# Fitting a minibinder to an acidic surface

How can a small helical protein cover exposed hydrophobic side chains while also satisfying the carboxylates around them? That was the problem posed by this site on a DUF4352 domain-containing protein from Micromonospora, where phenylalanine, leucine and methionine lay among aspartates and glutamates.

Target sequence: MRRTTTLALAATALVALGCGAGSTDETSSSADDSAAKSEEKAAKTAKIGQPARDGKFEFTVKSSKCGVAKVGTSMLGDKAQGQFCLVTVNVKNIGKEAQMLDSSSQKAYAADGTEYSSDTEAGLYANEDQSTFFEEINPGNQVTGVFVFDIPKSVKLTKLELHDSMFSGGVTVALS

Starting binder: DNTELIKVILDLISRIGDDMTDSEVLYKFKQVYKEYGKTEEEKRIIIDYYIEVLKERKLKRRAQ

Predicted starting complex, target first:
Amino acid sequence: MRRTTTLALAATALVALGCGAGSTDETSSSADDSAAKSEEKAAKTAKIGQPARDGKFEFTVKSSKCGVAKVGTSMLGDKAQGQFCLVTVNVKNIGKEAQMLDSSSQKAYAADGTEYSSDTEAGLYANEDQSTFFEEINPGNQVTGVFVFDIPKSVKLTKLELHDSMFSGGVTVALS
Amino acid sequence: DNTELIKVILDLISRIGDDMTDSEVLYKFKQVYKEYGKTEEEKRIIIDYYIEVLKERKLKRRAQ
Repeated sequence: MRRTTTLALAATALVALGCGAGSTDETSSSADDSAAKSEEKAAKTAKIGQPARDGKFEFTVKSSKCGVAKVGTSMLGDKAQGQFCLVTVNVKNIGKEAQMLDSSSQKAYAADGTEYSSDTEAGLYANEDQSTFFEEINPGNQVTGVFVFDIPKSVKLTKLELHDSMFSGGVTVALS
Repeated sequence: DNTELIKVILDLISRIGDDMTDSEVLYKFKQVYKEYGKTEEEKRIIIDYYIEVLKERKLKRRAQ
């Protein structure tokens, strides 16, 4: 039948492309894979010295030093209400565009779950260059800077939550 | 020569409400820095105003 002209030959069936009709219940498979990936990715908490990613940034916490009473100089500085904890972090841009880090979005937690926000003013004084986190970080480049938390003297921080932006989900880094 | 930059910064400061978070304030200052911070003098002006805003906001929180 030349005239079938085939349209279909496309054939048919070939189109049939895969005859396991019931086997093309693809929806199930896709969903499961997505869920597994999400759960696996959320399962691990990074430690000091280990890279941790949130969005376009890769954070590596280098150190944490608490018990600090003051940052900056006598003329340009800030005094803690309790104590300053200085957290030194390397931030690498793993994205494709230059991007600024939002230093004010960074959080720390005590063992009882109390949340502490970064003290952005103290952070400006604790960094040698006050523009450290104002400048864009180019793709593939990295900077090292200090986040500062003002916490009661009796409190010990147990983890950080580091953010690409104020709207990002964040990534957890254990301090202990 | 910095008159226009200072007008932009003062307009921004006038719009900063007590209900803004420090992240939102920082975001707005970063936008000004990106658009207007072309020279070292302009960058310093923007950062100095930002520091003063943060000091004032911190004092308000400590006073309740």

The binder had 64 residues, so every higher residue number below belongs to the target. Each design was made from the best one so far, called the parent. All structures and binding outcomes here came from computation, and none was measured.

## 1. V32I

V32I left predicted binding about the same. Neither valine nor the larger isoleucine at this helix 2 position kept steady contact with the target, and the starting binder remained the parent.

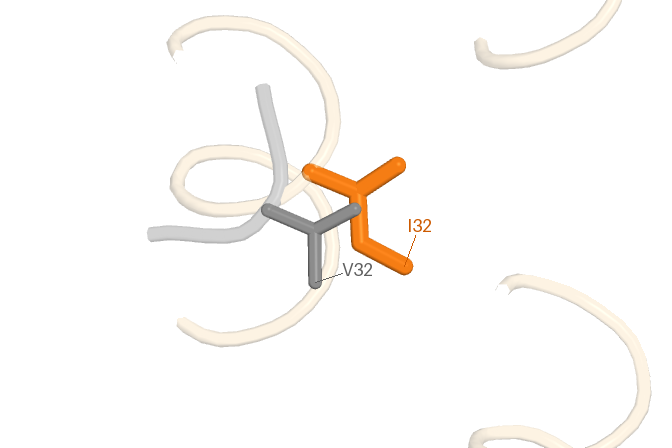
V32I, with the old side chain gray and the new one orange; target residues, otherwise blue, are too distant to appear. These views use one predicted model apiece and draw its polar contacts as dashes; the text goes by what most predictions agree on, which may be fewer bonds.

## 2. K30Q and K55R

Together, K30Q and K55R were predicted to strengthen binding greatly. On helix 2, Lys30 had rested against target Met100 and Phe134 and hydrogen-bonded to the Leu101 backbone. Gln30 gave up the Phe134 contact but added a bond to the Phe133 backbone, a role suited to an amide that both donates and accepts hydrogen bonds.

On helix 3, Lys55 had only grazed target Glu121 and Tyr125, whereas Arg55 formed a salt bridge with the first and a hydrogen bond with the second. Binder Ile51 lost contact with Leu124. Either mutation could have supplied the gain, and both were carried forward.

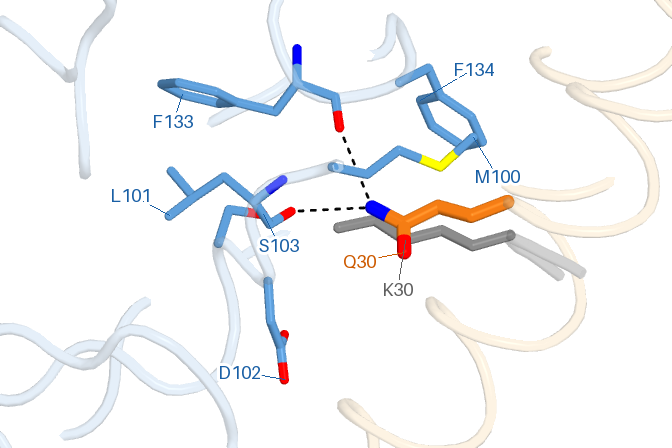
K30Q beside target Met100, Leu101, Phe133 and Phe134.

## 3. R55Y

With R55Y, predicted binding was much weaker. Tyrosine lost the links to target Glu121 and Tyr125 and found no lasting partner, while binder Arg62 slipped off Gln81. This suggested that arginine's charge and reach mattered, and the parent kept it.

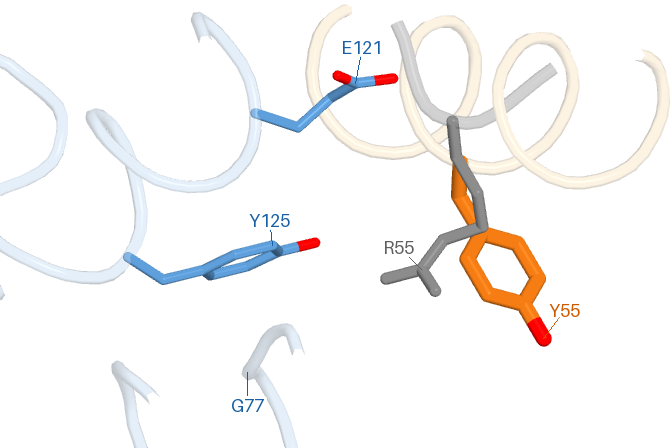
R55Y near target Gly77, Glu121 and Tyr125.

## 4. L54V

L54V was predicted to strengthen binding. Leu54, on helix 3, had lain against target Thr120 and Glu121, while the smaller valine touched only Glu121. The contacts did not explain the gain. This design became the parent.

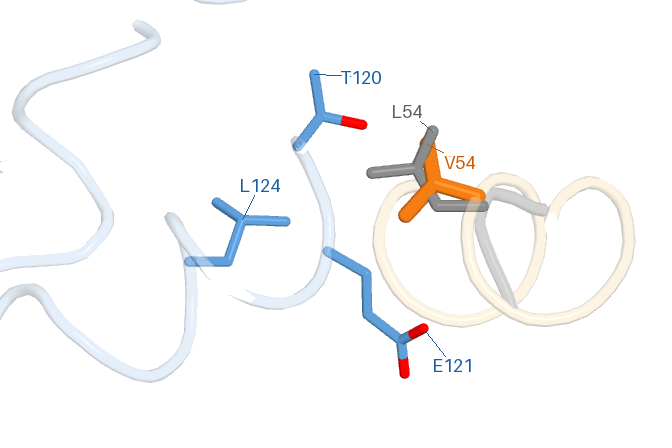
L54V with target Thr120, Glu121 and Leu124.

## 5. R62Y

Predicted binding was weaker after R62Y, which was discarded. Near the end of helix 3, tyrosine preserved the packing against target Gln81 but could not replace the salt bridge to Asp150. Binder Arg55 also lost its bonds to Glu121 and Tyr125, so the cost may have extended along the helix.

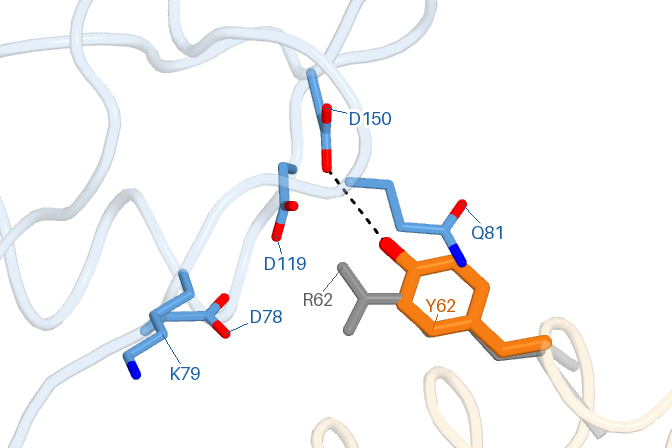
R62Y among target Asp78, Gln81, Asp119 and Asp150.

## 6. Y33M and K34N

The pair Y33M and K34N was predicted to weaken binding sharply. On helix 2, Met33 still touched target Phe134 but lacked tyrosine's packing and hydrogen bond with Glu135. Asn34 retained Met100 but lost lysine's packing and salt bridge with Glu136, and binder Ile47 came away from Phe134. Releasing both carboxylates probably hurt, although the mutations' shares were unresolved. Neither was kept.

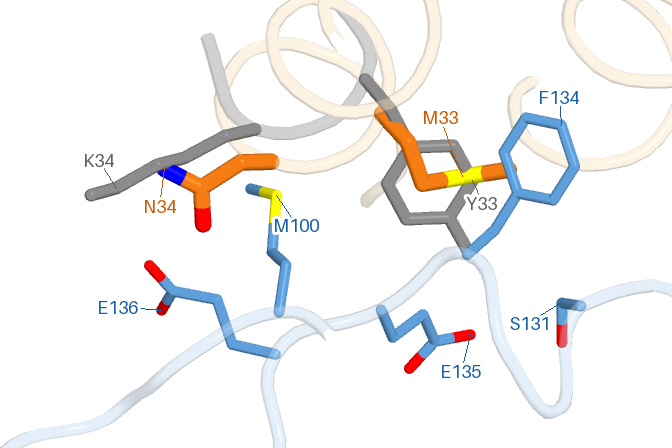
Y33M and K34N facing target Met100, Phe134, Glu135 and Glu136.

## 7. Y33S

Y33S weakened predicted binding, and the parent stood. Serine stayed in contact with target Phe134, but its hydroxyl apparently sat too near the backbone to reach Glu135 as tyrosine's had. The binder's neighboring Lys34 also lost its packing against Met100.

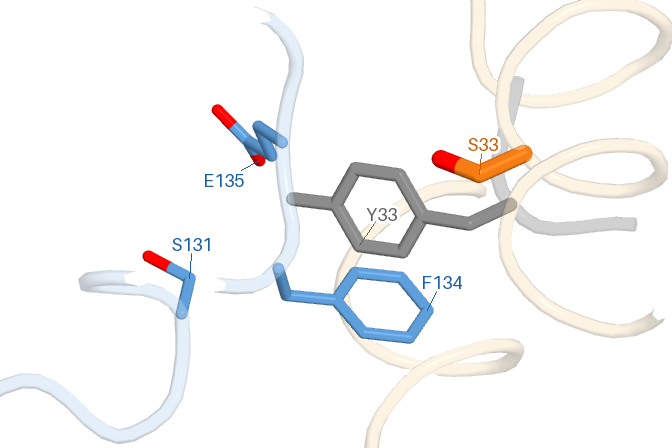
Y33S beside target Ser131, Phe134 and Glu135.

## 8. K43R

Predicted binding was essentially unchanged by K43R, which was not adopted. Lys43, on helix 3, had formed a salt bridge with target Glu135, whereas arginine made no persistent contact. That bridge therefore seemed to contribute little.

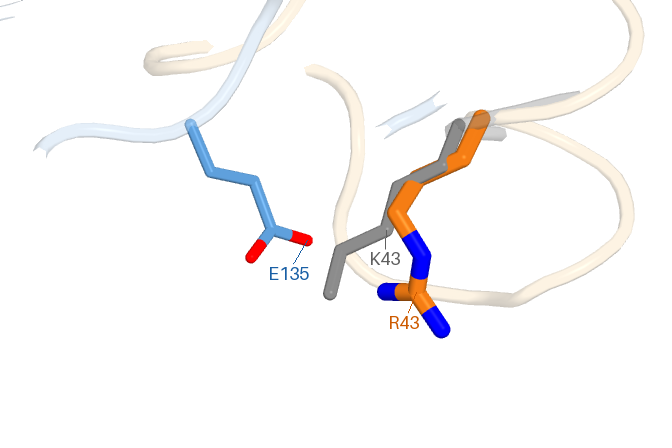
K43R near target Glu135.

## 9. R55N

R55N was predicted to weaken binding. Asparagine still touched target Glu121, but the salt bridge disappeared, along with hydrogen bonds to Tyr125 and the Gly77 backbone. Like tyrosine, this neutral residue seemed a poor substitute for a long cation, and Arg55 stayed.

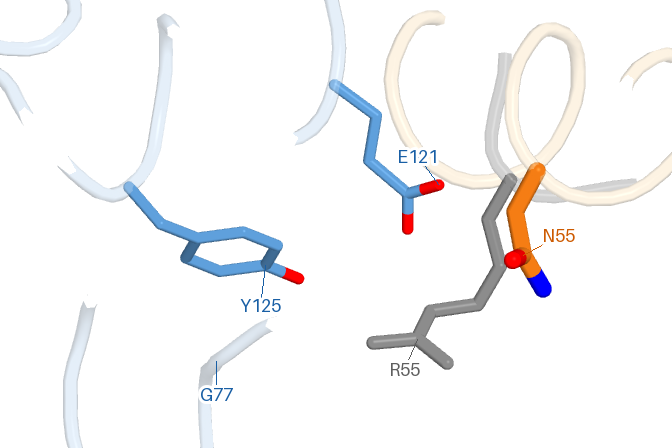
R55N with target Gly77, Glu121 and Tyr125.

## 10. R44Q and V54K

Combining R44Q with V54K gave weaker predicted binding. On helix 3, Gln44 maintained arginine's hydrogen bond to target Gln130, while Lys54 traded valine's packing against Glu121 for a hydrogen bond to Thr120. Lost charge at position 44 or lost nonpolar contact at 54 could have been responsible. Both mutations were dropped.

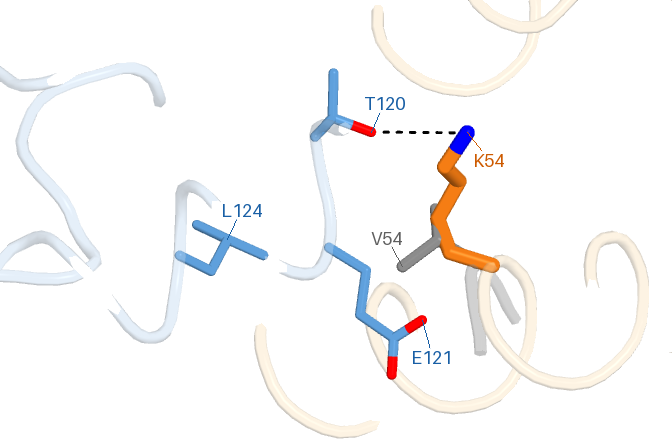
V54K beside target Thr120, Glu121 and Leu124.

## 11. L26Y and K58R

L26Y and K58R made predicted binding much weaker and were rejected. On helix 2, Tyr26 kept leucine's contacts with target Asp102 and Phe134, adding Ser103 and a hydrogen bond to the Phe133 backbone. However, binder Ser23 lost its bonds to Asp102, Ser104 and Ser105, perhaps displaced by the larger ring. On helix 3, Arg58 preserved lysine's salt bridges to Asp78, Asp119 and Glu121, but not its packing against the latter two. Neither mutation was tested alone.

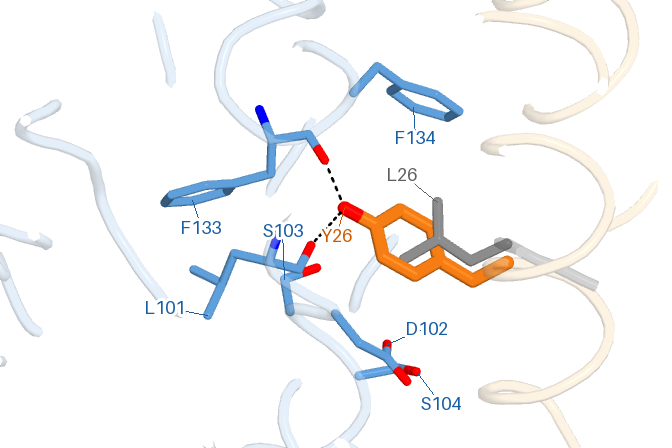
L26Y among target Asp102, Ser103, Phe133 and Phe134.

## 12. Y50F

With Y50F, predicted binding was stronger. The helix 3 ring still lay against target Leu124 and Phe134 and now also met Thr120. Removing the hydroxyl may have let it settle without burying a polar group. Elsewhere, binder Tyr27 gained contact with Met166 and Val54 with Thr120, while Ser23 exchanged its bonds to Ser104 for one to the Ser105 backbone. This design became the parent.

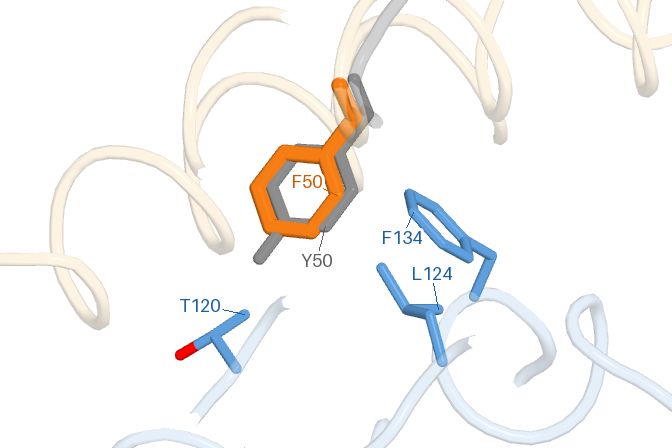
Y50F with target Thr120, Leu124 and Phe134.

## 13. F50E and R55M

F50E with R55M was predicted to weaken binding severely, leaving the parent in place. The binder could not be positioned reliably, so its new contacts were unknown. Plausibly, a carboxylate suited target Leu124 and Phe134 poorly, while neutral methionine could not supply the salt bridge to Glu121.

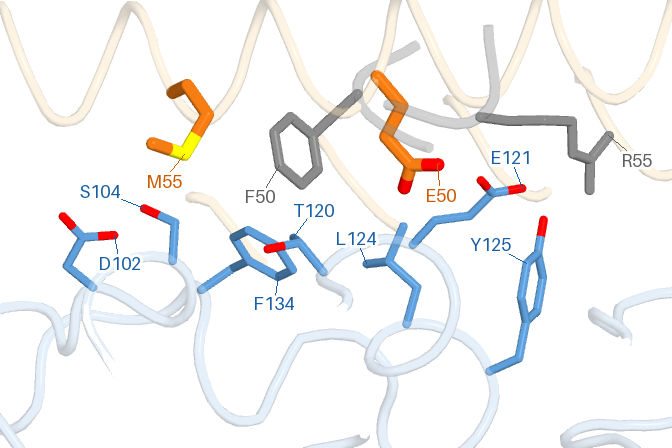
F50E and R55M with target Thr120, Glu121, Leu124 and Phe134.

## 14. Y33F and I51W

After Y33F and I51W, predicted binding was far weaker, and neither was retained. Again no trustworthy arrangement emerged. Phe33 lacked the hydroxyl that had bonded to target Glu135, and tryptophan may have been too bulky where Ile51, on helix 3, had met Leu124.

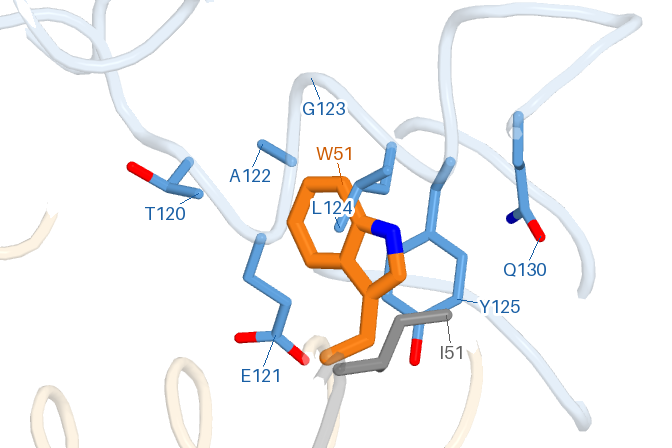
I51W, with the variant laid onto the parent's pose, near target Glu121, Leu124, Tyr125 and Gln130.

## 15. L26I

L26I was predicted to weaken binding greatly. Leucine had nestled against target Asp102 and Phe134, but isoleucine only brushed Asp102, Ser103, Ser104 and Phe133. Binder Ser23 also lost its bond to the Ser105 backbone. Because the two side chains are isomers, the result pointed to shape rather than hydrophobicity alone. Leu26 stayed.

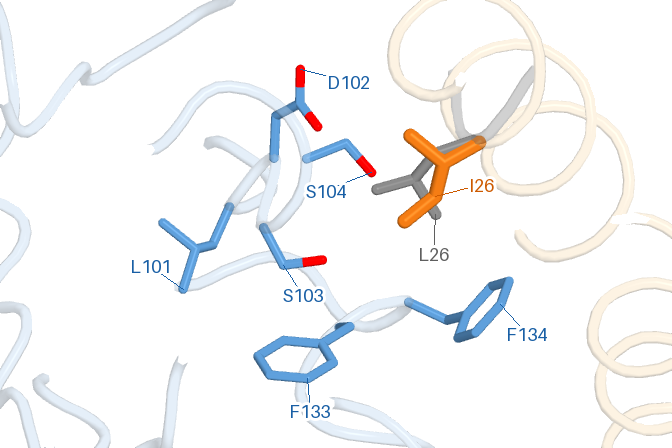
L26I beside target Asp102, Ser104, Phe133 and Phe134.

## 16. Y33T and R55Y

Predicted binding was much weaker with Y33T and R55Y, and both were set aside. Thr33 touched target Met100 instead of Phe134 and Glu135, while Tyr55 lost hold of Glu121. The binder seemed to shift: its Asp22 and Leu26 met Thr120, its Ser23 left Asp102, Ser105 and Met166, and its Glu40 approached the like-charged Glu135. R55Y had already been costly alone, so threonine's share was uncertain.

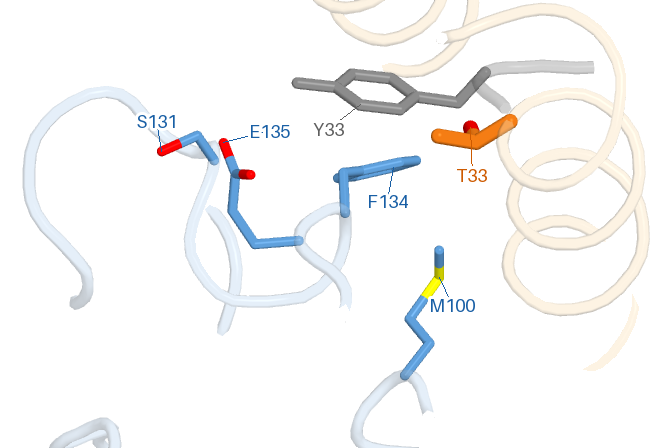
Y33T near target Met100, Phe134 and Glu135.

## 17. L26A and Y33W

L26A and Y33W together weakened predicted binding. Ala26 lost target Phe134 and scarcely reached Asp102 and Ser104. Trp33 covered Ser131, Phe134 and Glu135 but made no hydrogen bond to Glu135. Its broader packing apparently did not offset these losses, and the parent was retained.

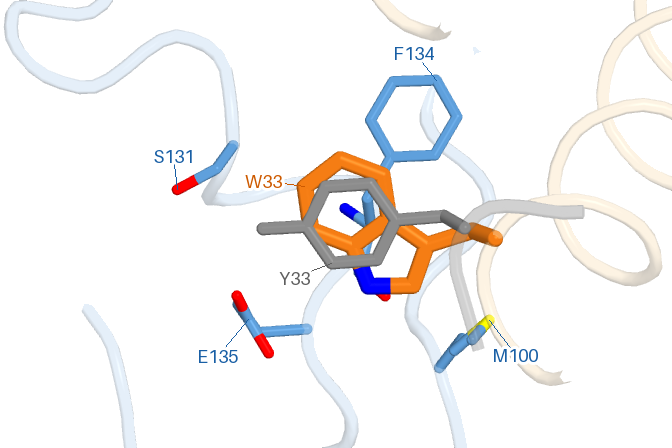
Y33W with target Ser131, Phe134 and Glu135.

## 18. L26D

L26D was predicted to weaken binding and was not kept. Aspartate gained hydrogen bonds to the side chain and backbone of target Ser104, but abandoned Phe134 and placed a negative charge against Asp102. Binder Ile51 also lost Leu124. Repulsion and lost packing probably outweighed the new bonds.

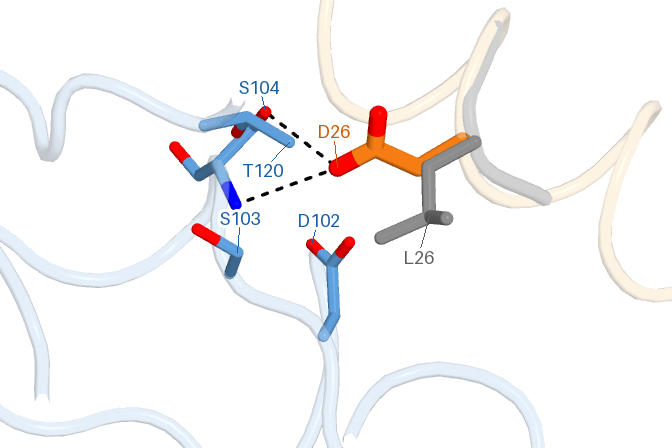
L26D, with the parent laid onto the new pose, beside target Asp102, Ser104 and Thr120.

## What the predictions favored

The best design was design 12, which carried K30Q, Y50F, L54V and K55R. Its predicted binding was much stronger than the starting binder's, and its interface was modelled with confidence.

Final binder: DNTELIKVILDLISRIGDDMTDSEVLYKFQQVYKEYGKTEEEKRIIIDYFIEVVRERKLKRRAQ

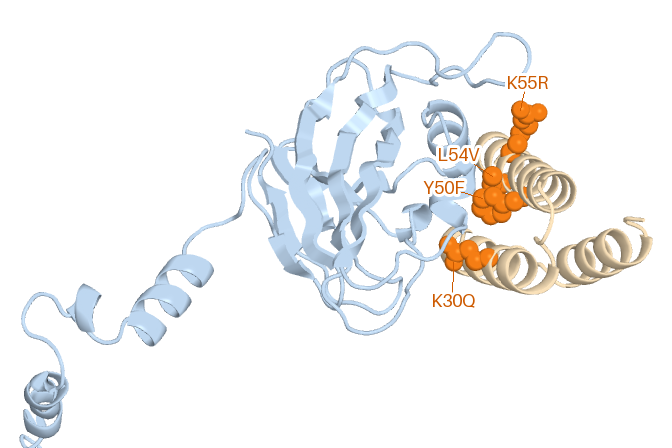
The final complex, with the target pale blue, the binder pale orange and side chains that differ from the start as orange spheres.

The predictions favored closely fitted hydrophobic side chains around target Phe134 and Leu124: leucine at binder position 26 and phenylalanine at 50, accompanied by Ile47 and Ile51, with a compact valine nearby at 54. On helix 2, they favored residues that combined packing with hydrogen bonding, namely Tyr33 at target Glu135 and Gln30 at the target backbone, though Gln30 was never tested alone.

Long cations met the surrounding carboxylates. Single mutations supported binder Arg55 at Glu121 and Arg62 at Asp150. The evidence for Lys34 and Lys58 came only from paired mutations, and the Lys43 bridge appeared dispensable.

The predictions argued against reshaping Leu26, even to isoleucine, placing an acid beside target Asp102, shortening Tyr33, or replacing Arg55 or Arg62 with a neutral side chain.